# Nanobody mutations against ATP synthase subunit delta

A glutamate in a loop, bordered by hydrophobic side chains from neighbouring helices, marks this site on ATP synthase subunit delta from Staphylococcus saprophyticus subsp. saprophyticus. All structures and binding effects here are computed, not measured, and may be mistaken.

Target sequence: MANIAKKYAKALFDTAKDADILDDMYDEFSTINEAVQSENKKLQALDADPQKDVEQRRRFVSIVFGQTNQYLQNMLTILASNRHLGHIHEIYIAFETLYNEEHNQDYAVIESVYQLSEEELSSIEEIIKARTKLSKIMITNKINPELIGGIRVKVGTKVMDASIKNDLAQLERQFIRVK

Starting nanobody: EVQLVESGGGLVQPGGSLRLSCAASGRTFGLIPLAWYRQAPGKGRELVAGISVALDTEYADSVKGRFTISRDNAKNTLYLQMNSLRPEDTAVYYCAARAIGRRSTSFENPGDMDYWGQGTLVTVSS

This is the structural model for those sequences.
């Protein structure tokens, strides 16, 4: 199933890039992904229902997603026909990977024992950019009370090495402690 | 950023019918969960009916079989068809929407809704 999701995502990505609507496609597809996250069980049930024929599944797409751009509607209609509506999230993740690669960007999760300030997060962002050579990083601060101390950084799926941990520890010592 | 405007309220006799409409603004109407709530005098807001993005419906027990929620995403409009009305249905009826990406799957808690209309009064009296 991951291979199929990558194929759908690549086809959509190439189409959006050729039509010069890549950013608009990403924004719209990300909105669809957010909207359907709590609906995935329903989508899977619709895929599996032997009492729903192909036209009923296609009509569901027309009703729910009829205000989306034509390329997304076409892909979603094909997903309905193939009983693959439950894979929308996987396809979005594969599309987002292609989008991030095109824009030299990635996500970073910063784990800390306490909530970091915007200034502290900005300082960490600059360290991450210097080490990864990424032009943009989308940062999330996540509280992890099980950390022995300091800060843990993941960029994409990669946990940063010991040298960046020392840089972050030195930066953390410079921050004003909450009294 | 969704603006919601209800219409269709009024005075009706017991056993009668009304159809409420809720006109919505915004580019993502089809991608938001929607619901009707009501508030009788001196009471809190309670769920009447909800409809998810995937078109699942949820009804309060007191209205099942009498009320029907529907949405027309092409017209950015939410509806409530109310049949077999009773005096205890007298209330202000509110259209409400949840923001995209909220994790809640039930409409029972009005506190989980992010956008509200001003309400429309329904009075059921002989």
């Amino acid at each position: 199933m991951a291979n199929i999701a990558k194929k759908y995502a690549k086809a959509l990505f190439d189409t959006a890039k050729d039509a010069d609507i890549l950013d608009d496609m990403y924004d719209e597809f990300s909105t669809i992904n957010e909207a359907v996250q709590s609906e995935n069980k329903k989508l899977q049930a619709l895929d599996a229902d032997p009492q729903k024929d192909v036209e009923q599944r296609r009509r569901f797409v027309s009703i729910v997603f009829g205000q989306t751009n034509q390329y997304l509607q076409n892909m979603l209609t094909i997903l309905a026909s193939n009983r693959h509506l439950g894979h929308i999230h996987e396809i979005y993740i594969a599309f987002e990977t292609l989008y991030n690669e095109e824009h030299n960007q990635d996500y970073a999760v910063i784990e800390s024992v306490y909530q970091l300030s915007e200034e502290e997060l900005s300082s960490i962002e600059e360290i991450i950019k210097a080490r990864t050579k990424l032009s943009k990083i989308m940062i999330t601060n996540k509280i992890n009370p099980e950390l022995i101390g300091g800060i843990r950084v993941k960029v994409g799926t990669k946990v940063m090495d010991a040298s960046i941990k020392n840089d972050l520890a030195q930066l953390e010592r410079q921050f004003i402690r909450v009294k | 950023e969704v603006q919601l405007v209800e219409s269709g309220g009024g005075l009706v006799q017991p056993g009668g019918s009304l159809r409420l409409s809720c006109a919505a603004s915004g580019r993502t109407f089809g991608l938001i969960p929607l619901a009707w709530y009501r508030q009788a005098p001196g009471k809190g807001r309670e769920l009447v009916a909800g409809i998810s993005v995937a078109l699942d419906t949820e009804y309060a027990d007191s209205v099942k079989g009498r009320f029907t929620i529907s949405r027309d995403n092409a017209k950015n409009t939410l509806y409530l068809q109310m049949n077999s009305l009773r005096p205890e249905d007298t209330a202000v009826y509110y259209c409400a929407a949840r923001a995209i990406g909220r994790r809640s799957t039930s409409f029972e808690n009005p506190g989980d809704m992010d956008y509200w209309g001003q309400g429309t009064l329904v009075t059921v009296s002989s």

That glutamate, target Glu39, meets the binder's CDR2 loop, while CDR1 and CDR3 rest on the helix around target Ala35. Each trial is compared with the baseline, the best design so far.

## Trial 1: Val53→Tyr

Binder Val53, in CDR2, lies against target Glu39 and hydrogen-bonds to it through the backbone. According to the prediction, tyrosine makes the binder worse at holding the target, so valine stays. The ring reaches target Ala35, Val36, Glu39 and Val64, but binder Ala54 loses target Glu39 and binder Leu55 loses target Val64. Its bulk probably displaces these neighbours.

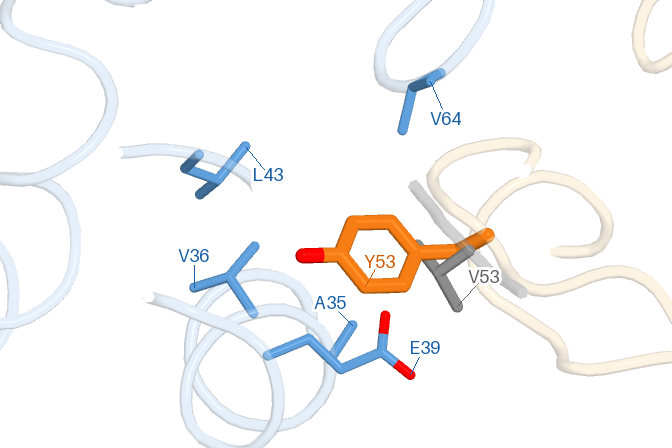
Val53→Tyr, with the old side chain gray, the new one orange, and target Ala35, Val36, Glu39, Leu43 and Val64 blue. Dashes in these pictures mark polar contacts in a single prediction; the text counts only contacts that most of the models share.

## Trial 2: Ala54→Leu

Binder Ala54, in CDR2, touches target Glu39, Lys42 and Phe60. The sequence containing leucine is predicted to bind far more tightly and becomes the baseline. Leucine keeps those partners and adds target Leu43. It likely fills a hydrophobic recess that alanine leaves open, outweighing the loss of framework hydrogen bonds to target Gln67.

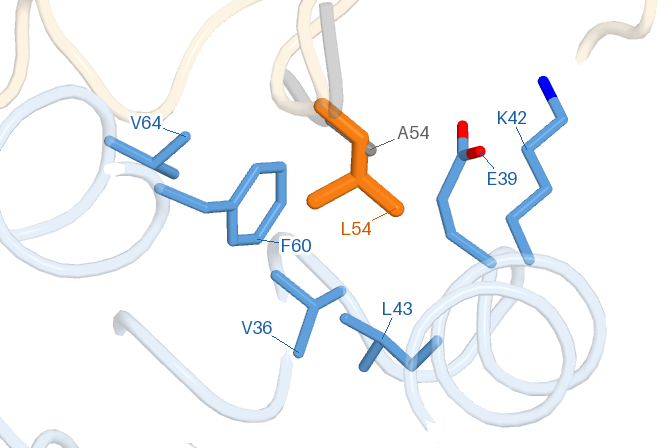
Ala54→Leu among target Glu39, Lys42, Leu43 and Phe60.

## Trial 3: Leu55→Pro

Binder Leu55, in CDR2, rests on target Ile63 and Val64. If proline is introduced, the computed verdict for binding is severe impairment, and leucine stays. No reliable bound arrangement emerges. Proline offers less hydrophobic reach and restricts the backbone, and either could upset the loop's fit.

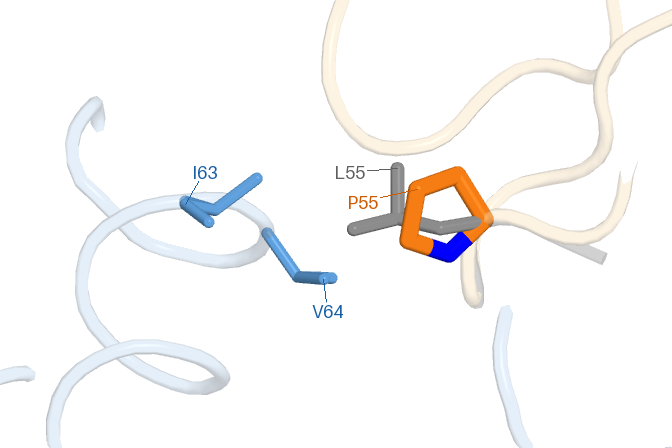
Leu55→Pro beside target Ile63 and Val64.

## Trial 4: Val53→Leu/Leu54→Ile

Binder Val53 now only grazes target Ala35, Val36 and Val64, while binder Leu54 contacts target Glu39, Lys42, Leu43 and Phe60. I'd call this pair about neutral for predicted binding, and it is not kept. Leu53 settles against target Ala35 and Glu39, while Ile54 loses target Leu43. A gain may offset a loss, or both conservative swaps may simply be tolerated.

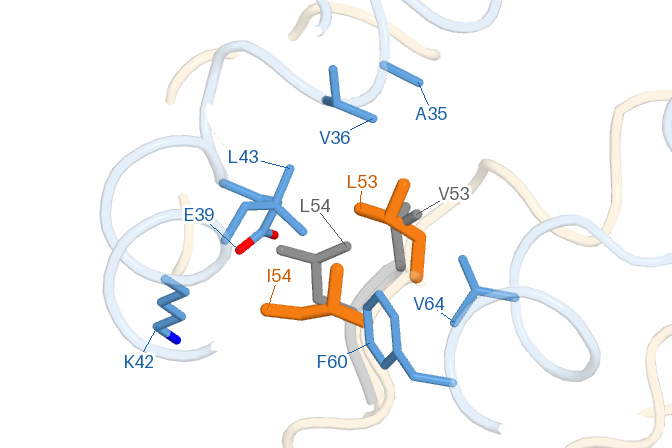
Val53→Leu/Leu54→Ile with target Ala35, Glu39, Lys42, Leu43 and Phe60.

## Trial 5: Leu54→Asn

Binder Leu54 sits against target Leu43 and Phe60, alongside Glu39 and Lys42. The prediction has asparagine making the binder far worse at holding the target, so leucine remains. The variant cannot be placed with confidence. Since the two residues are similar in size, the likely problem is a polar amide on a hydrophobic surface.

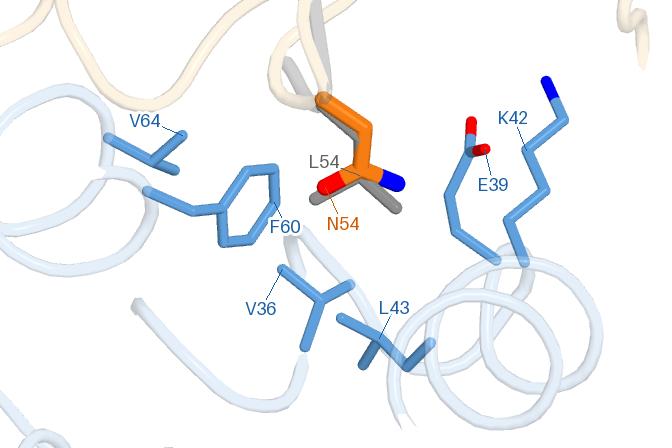
Leu54→Asn laid onto the baseline's pose, near target Glu39, Lys42, Leu43 and Phe60.

## Trial 6: Ile32→His

The binder's Ile32, in CDR1, has no persistent contact with the target. With histidine, the sequence is modelled to bind more tightly, and it becomes the baseline. His32 finds no steady partner either, though binder Ile100 gains target Thr31. The contacts do not clearly explain the improvement, which may be indirect.

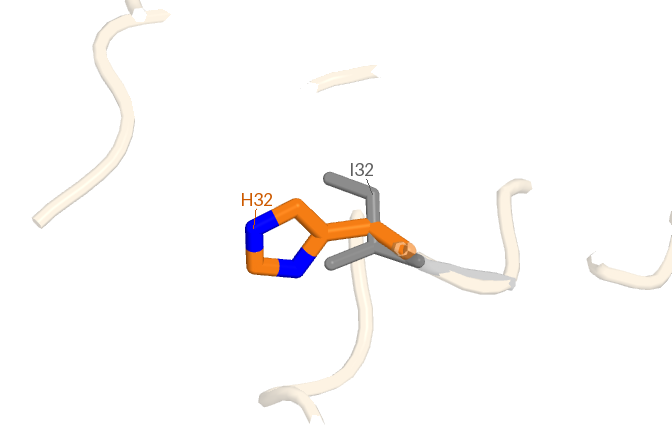
Binder Ile32→His, with no target residue close enough to draw.

## Trial 7: Arg27→His/Leu31→Gly

In CDR1, binder Arg27 has no regular target partner, whereas binder Leu31 nestles against target Thr31, Ile32, Ala35 and Phe65. With both mutations, the predicted verdict is a large impairment, and neither is kept. His27 remains unengaged, and Gly31 only brushes target Ala35 and Gln67. The binder's framework Asn73 also loses its hydrogen bond to the backbone of target Ile63. Lost leucine packing is a plausible cause, but this trial cannot separate the mutations.

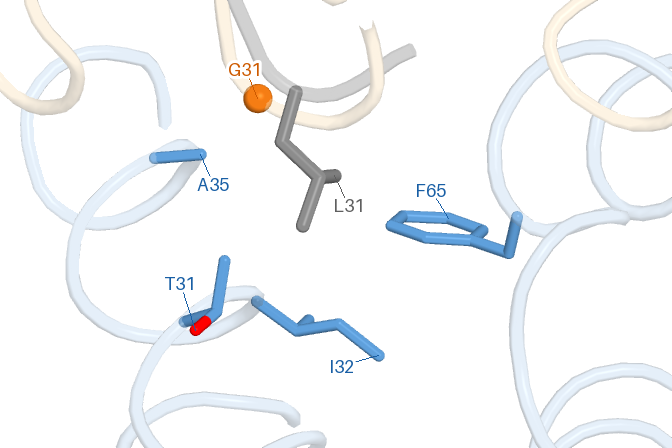
Leu31→Gly with target Thr31, Ile32, Ala35 and Phe65.

## Trial 8: Gly101→Phe

Binder Gly101, in CDR3, skims target Glu34 and Ala35. I'd call phenylalanine a loser for predicted binding, so glycine stays. Phe101 hardly reaches target Glu34, although binder Arg103 gains a salt bridge to that residue. These contacts leave the decline unexplained; perhaps the loop needs glycine's flexibility.

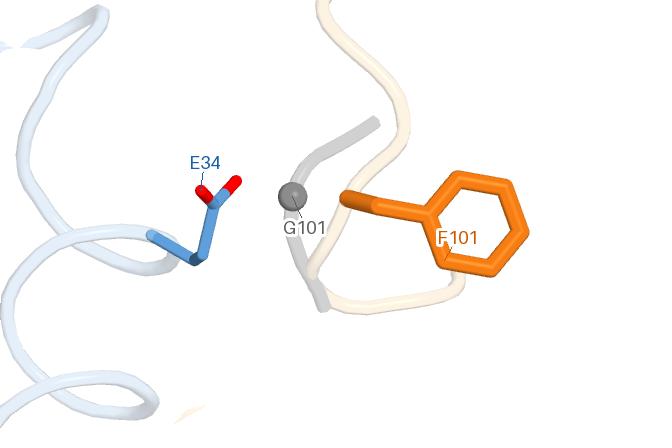
Gly101→Phe near target Glu34.

## Trial 9: Leu31→Gly

Binder Leu31, which covers target Thr31, Ile32, Ala35 and Phe65, now changes alone. The sequence containing glycine is predicted to bind far more loosely and is set aside. Gly31 retains only a glancing contact with target Ala35, and new contacts from binder Thr28 and Asn76 do not compensate. This mutation is enough for a large loss, probably because it uncovers a hydrophobic patch.

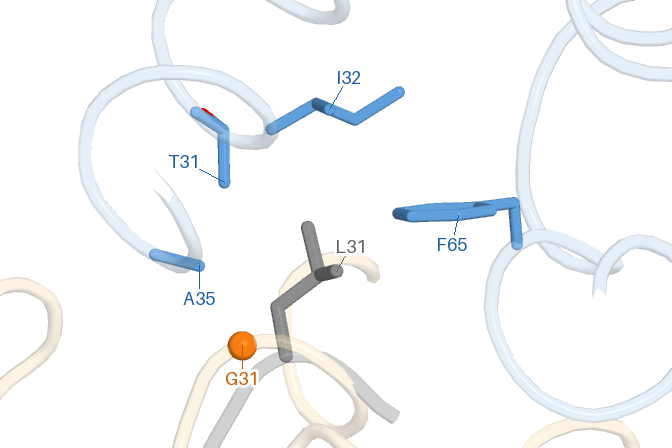
Leu31→Gly facing target Thr31, Ile32, Ala35 and Phe65.

## Trial 10: Arg27→Gln

Binder Arg27 makes no lasting contact with the target. According to the prediction, glutamine leaves the binder about as good at holding the target, and the baseline stands. Gln27 is likewise unengaged, suggesting that the positive charge contributes little here.

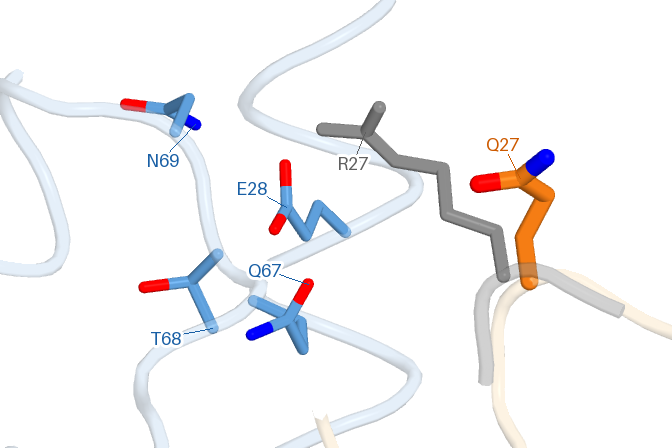
Arg27→Gln with target Glu28, Gln67, Thr68 and Asn69.

## Trial 11: Val53→Glu

Binder Val53 sits at the fringe of target Ala35, Val36 and Val64. If glutamate is introduced, the expected result is severely impaired binding, so valine is retained. The model gives no dependable complex. A carboxylate would plausibly be costly to bury beside these nonpolar residues, and target Glu39 may repel it.

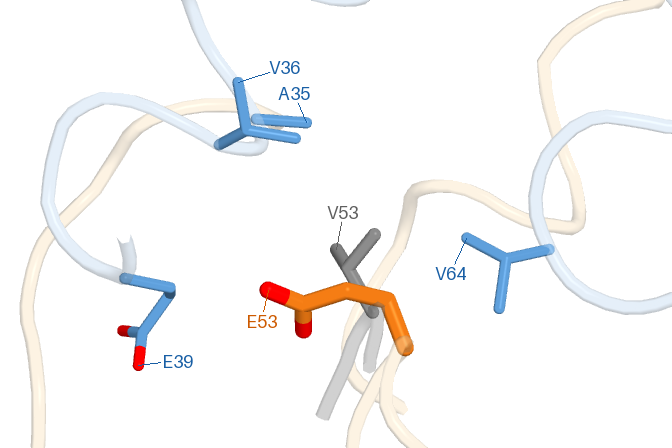
Val53→Glu with target Ala35, Val36, Glu39 and Val64.

## Trial 12: Ile100→Thr

Binder Ile100, in CDR3, leans on target Thr31, Glu34 and Ala35. I'd count threonine a loser for modelled binding, and isoleucine stays. Thr100 keeps the latter two partners and hydrogen-bonds to target Glu34, but loses target Thr31. The new bond must compete with water and apparently does not repay the lost nonpolar packing.

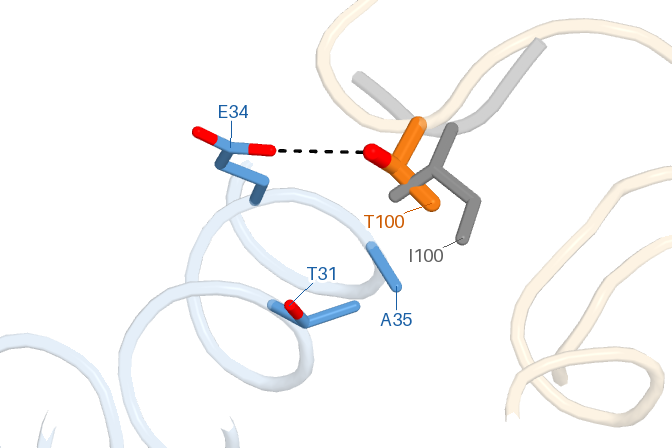
Ile100→Thr against target Thr31, Glu34 and Ala35.

## Trial 13: Thr105→Ile

Binder Thr105, in CDR3, has no consistent target contact in this baseline. The calculation finds isoleucine essentially no better or worse for holding the target, so it is not adopted. Ile105 gains no partner, so its added hydrophobic surface presumably goes unused.

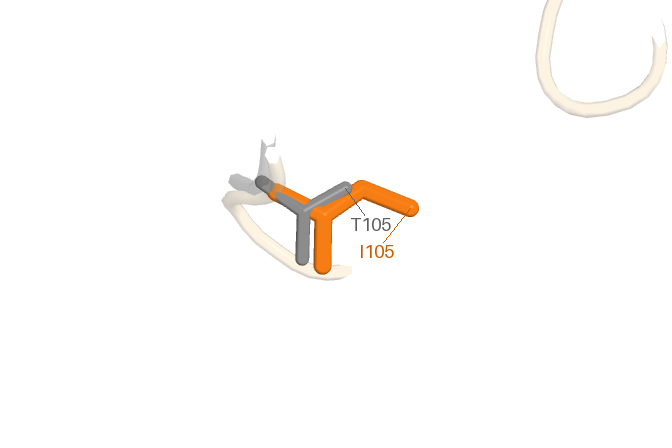
Binder Thr105→Ile, with no target residue near enough to show.

## Trial 14: Leu54→Thr/Leu55→Ile

Binder Leu54 touches target Glu39, Lys42, Leu43 and Phe60, and binder Leu55 covers target Ile63 and Val64. The sequence containing both mutations is predicted to bind more loosely, so the leucines stay. Ile55 keeps the same partners. Thr54 hydrogen-bonds to target Glu39 but loses Lys42 and Leu43, while hydrogen bonds to target Gln67 appear elsewhere. Poorer filling at position 54 is a reasonable inference, though neither mutation is isolated.

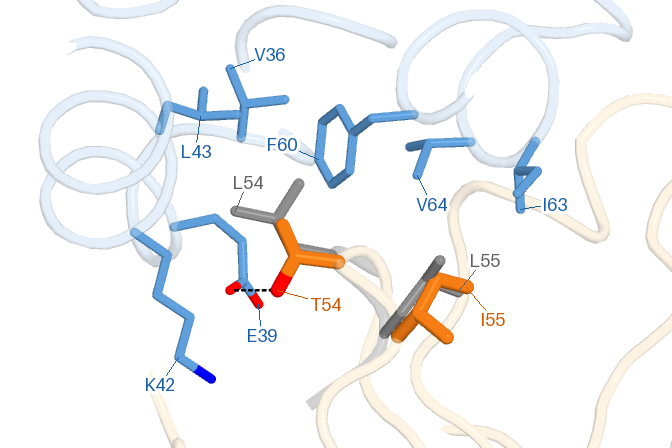
Leu54→Thr/Leu55→Ile with target Glu39, Lys42, Leu43, Phe60, Ile63 and Val64.

## Trial 15: Leu31→Met/Asp56→Ser

Binder Leu31 contacts target Thr31, Ile32, Ala35 and Phe65. Binder Asp56, in CDR2, forms a salt bridge with target Lys42 but lies near the like-charged target Glu39. With both mutations introduced, the computed verdict is improvement, and the pair is kept.

Met31 holds the same partners, and Ser56 hydrogen-bonds to target Lys42. Binder Ser52 and the Leu54 backbone gain hydrogen bonds to target Glu39, and binder Val53 closes onto target Ala35. Relief of charge repulsion may let CDR2 settle, or flexible methionine may fit better; the credit cannot be divided.

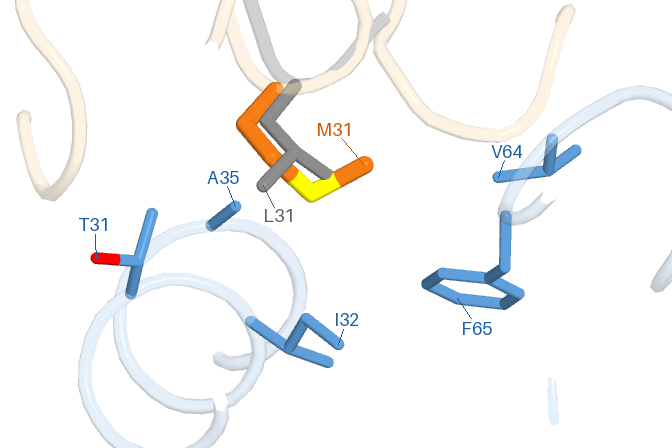
Leu31→Met among target Thr31, Ile32, Ala35, Val64 and Phe65.

## Ile32→His/Ala54→Leu/Leu31→Met/Asp56→Ser together

The best design overall carries these mutations and is predicted to bind far better than the start, with a confidently modelled interface.

Final sequence: EVQLVESGGGLVQPGGSLRLSCAASGRTFGMHPLAWYRQAPGKGRELVAGISVLLSTEYADSVKGRFTISRDNAKNTLYLQMNSLRPEDTAVYYCAARAIGRRSTSFENPGDMDYWGQGTLVTVSS

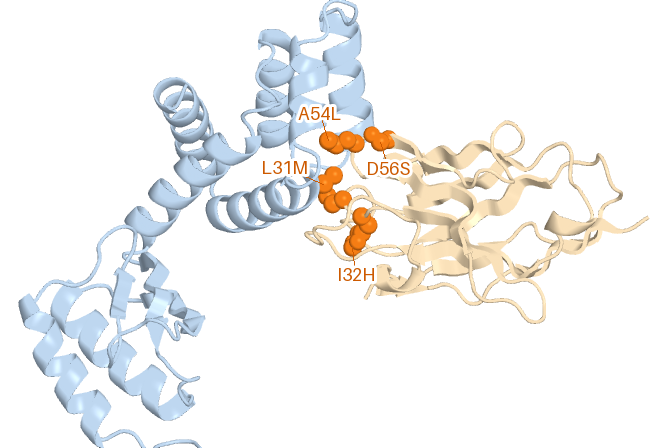
The final complex, with the target pale blue, the binder pale orange and side chains that differ from the start as orange spheres.

## What this target wants from a binder

The predictions favor substantial hydrophobic side chains at the main contacts. In CDR2, that means leucine at binder position 54 against target Leu43 and Phe60, and leucine at 55 over target Ile63 and Val64. Binder position 31 suits methionine or leucine against target Ile32, Ala35 and Phe65, and position 100 suits isoleucine along target Thr31, Glu34 and Ala35.

Around these, the favored design meets target Glu39 and Lys42 with neutral hydrogen-bonding groups, although binder Ser56 is tested only alongside Met31. Binder Asn73 bonds to the target backbone at Ile63 and Val64. A modest aliphatic residue suits binder position 53, while histidine at 32 and glycine at 101 are favored for less clear reasons.

In the binder, the predictions argue against tyrosine or glutamate at 53, small or polar residues at 54, proline at 55, glycine at 31 and phenylalanine at 101. They also discourage trading hydrophobic packing for an extra hydrogen bond, as threonine does at 100.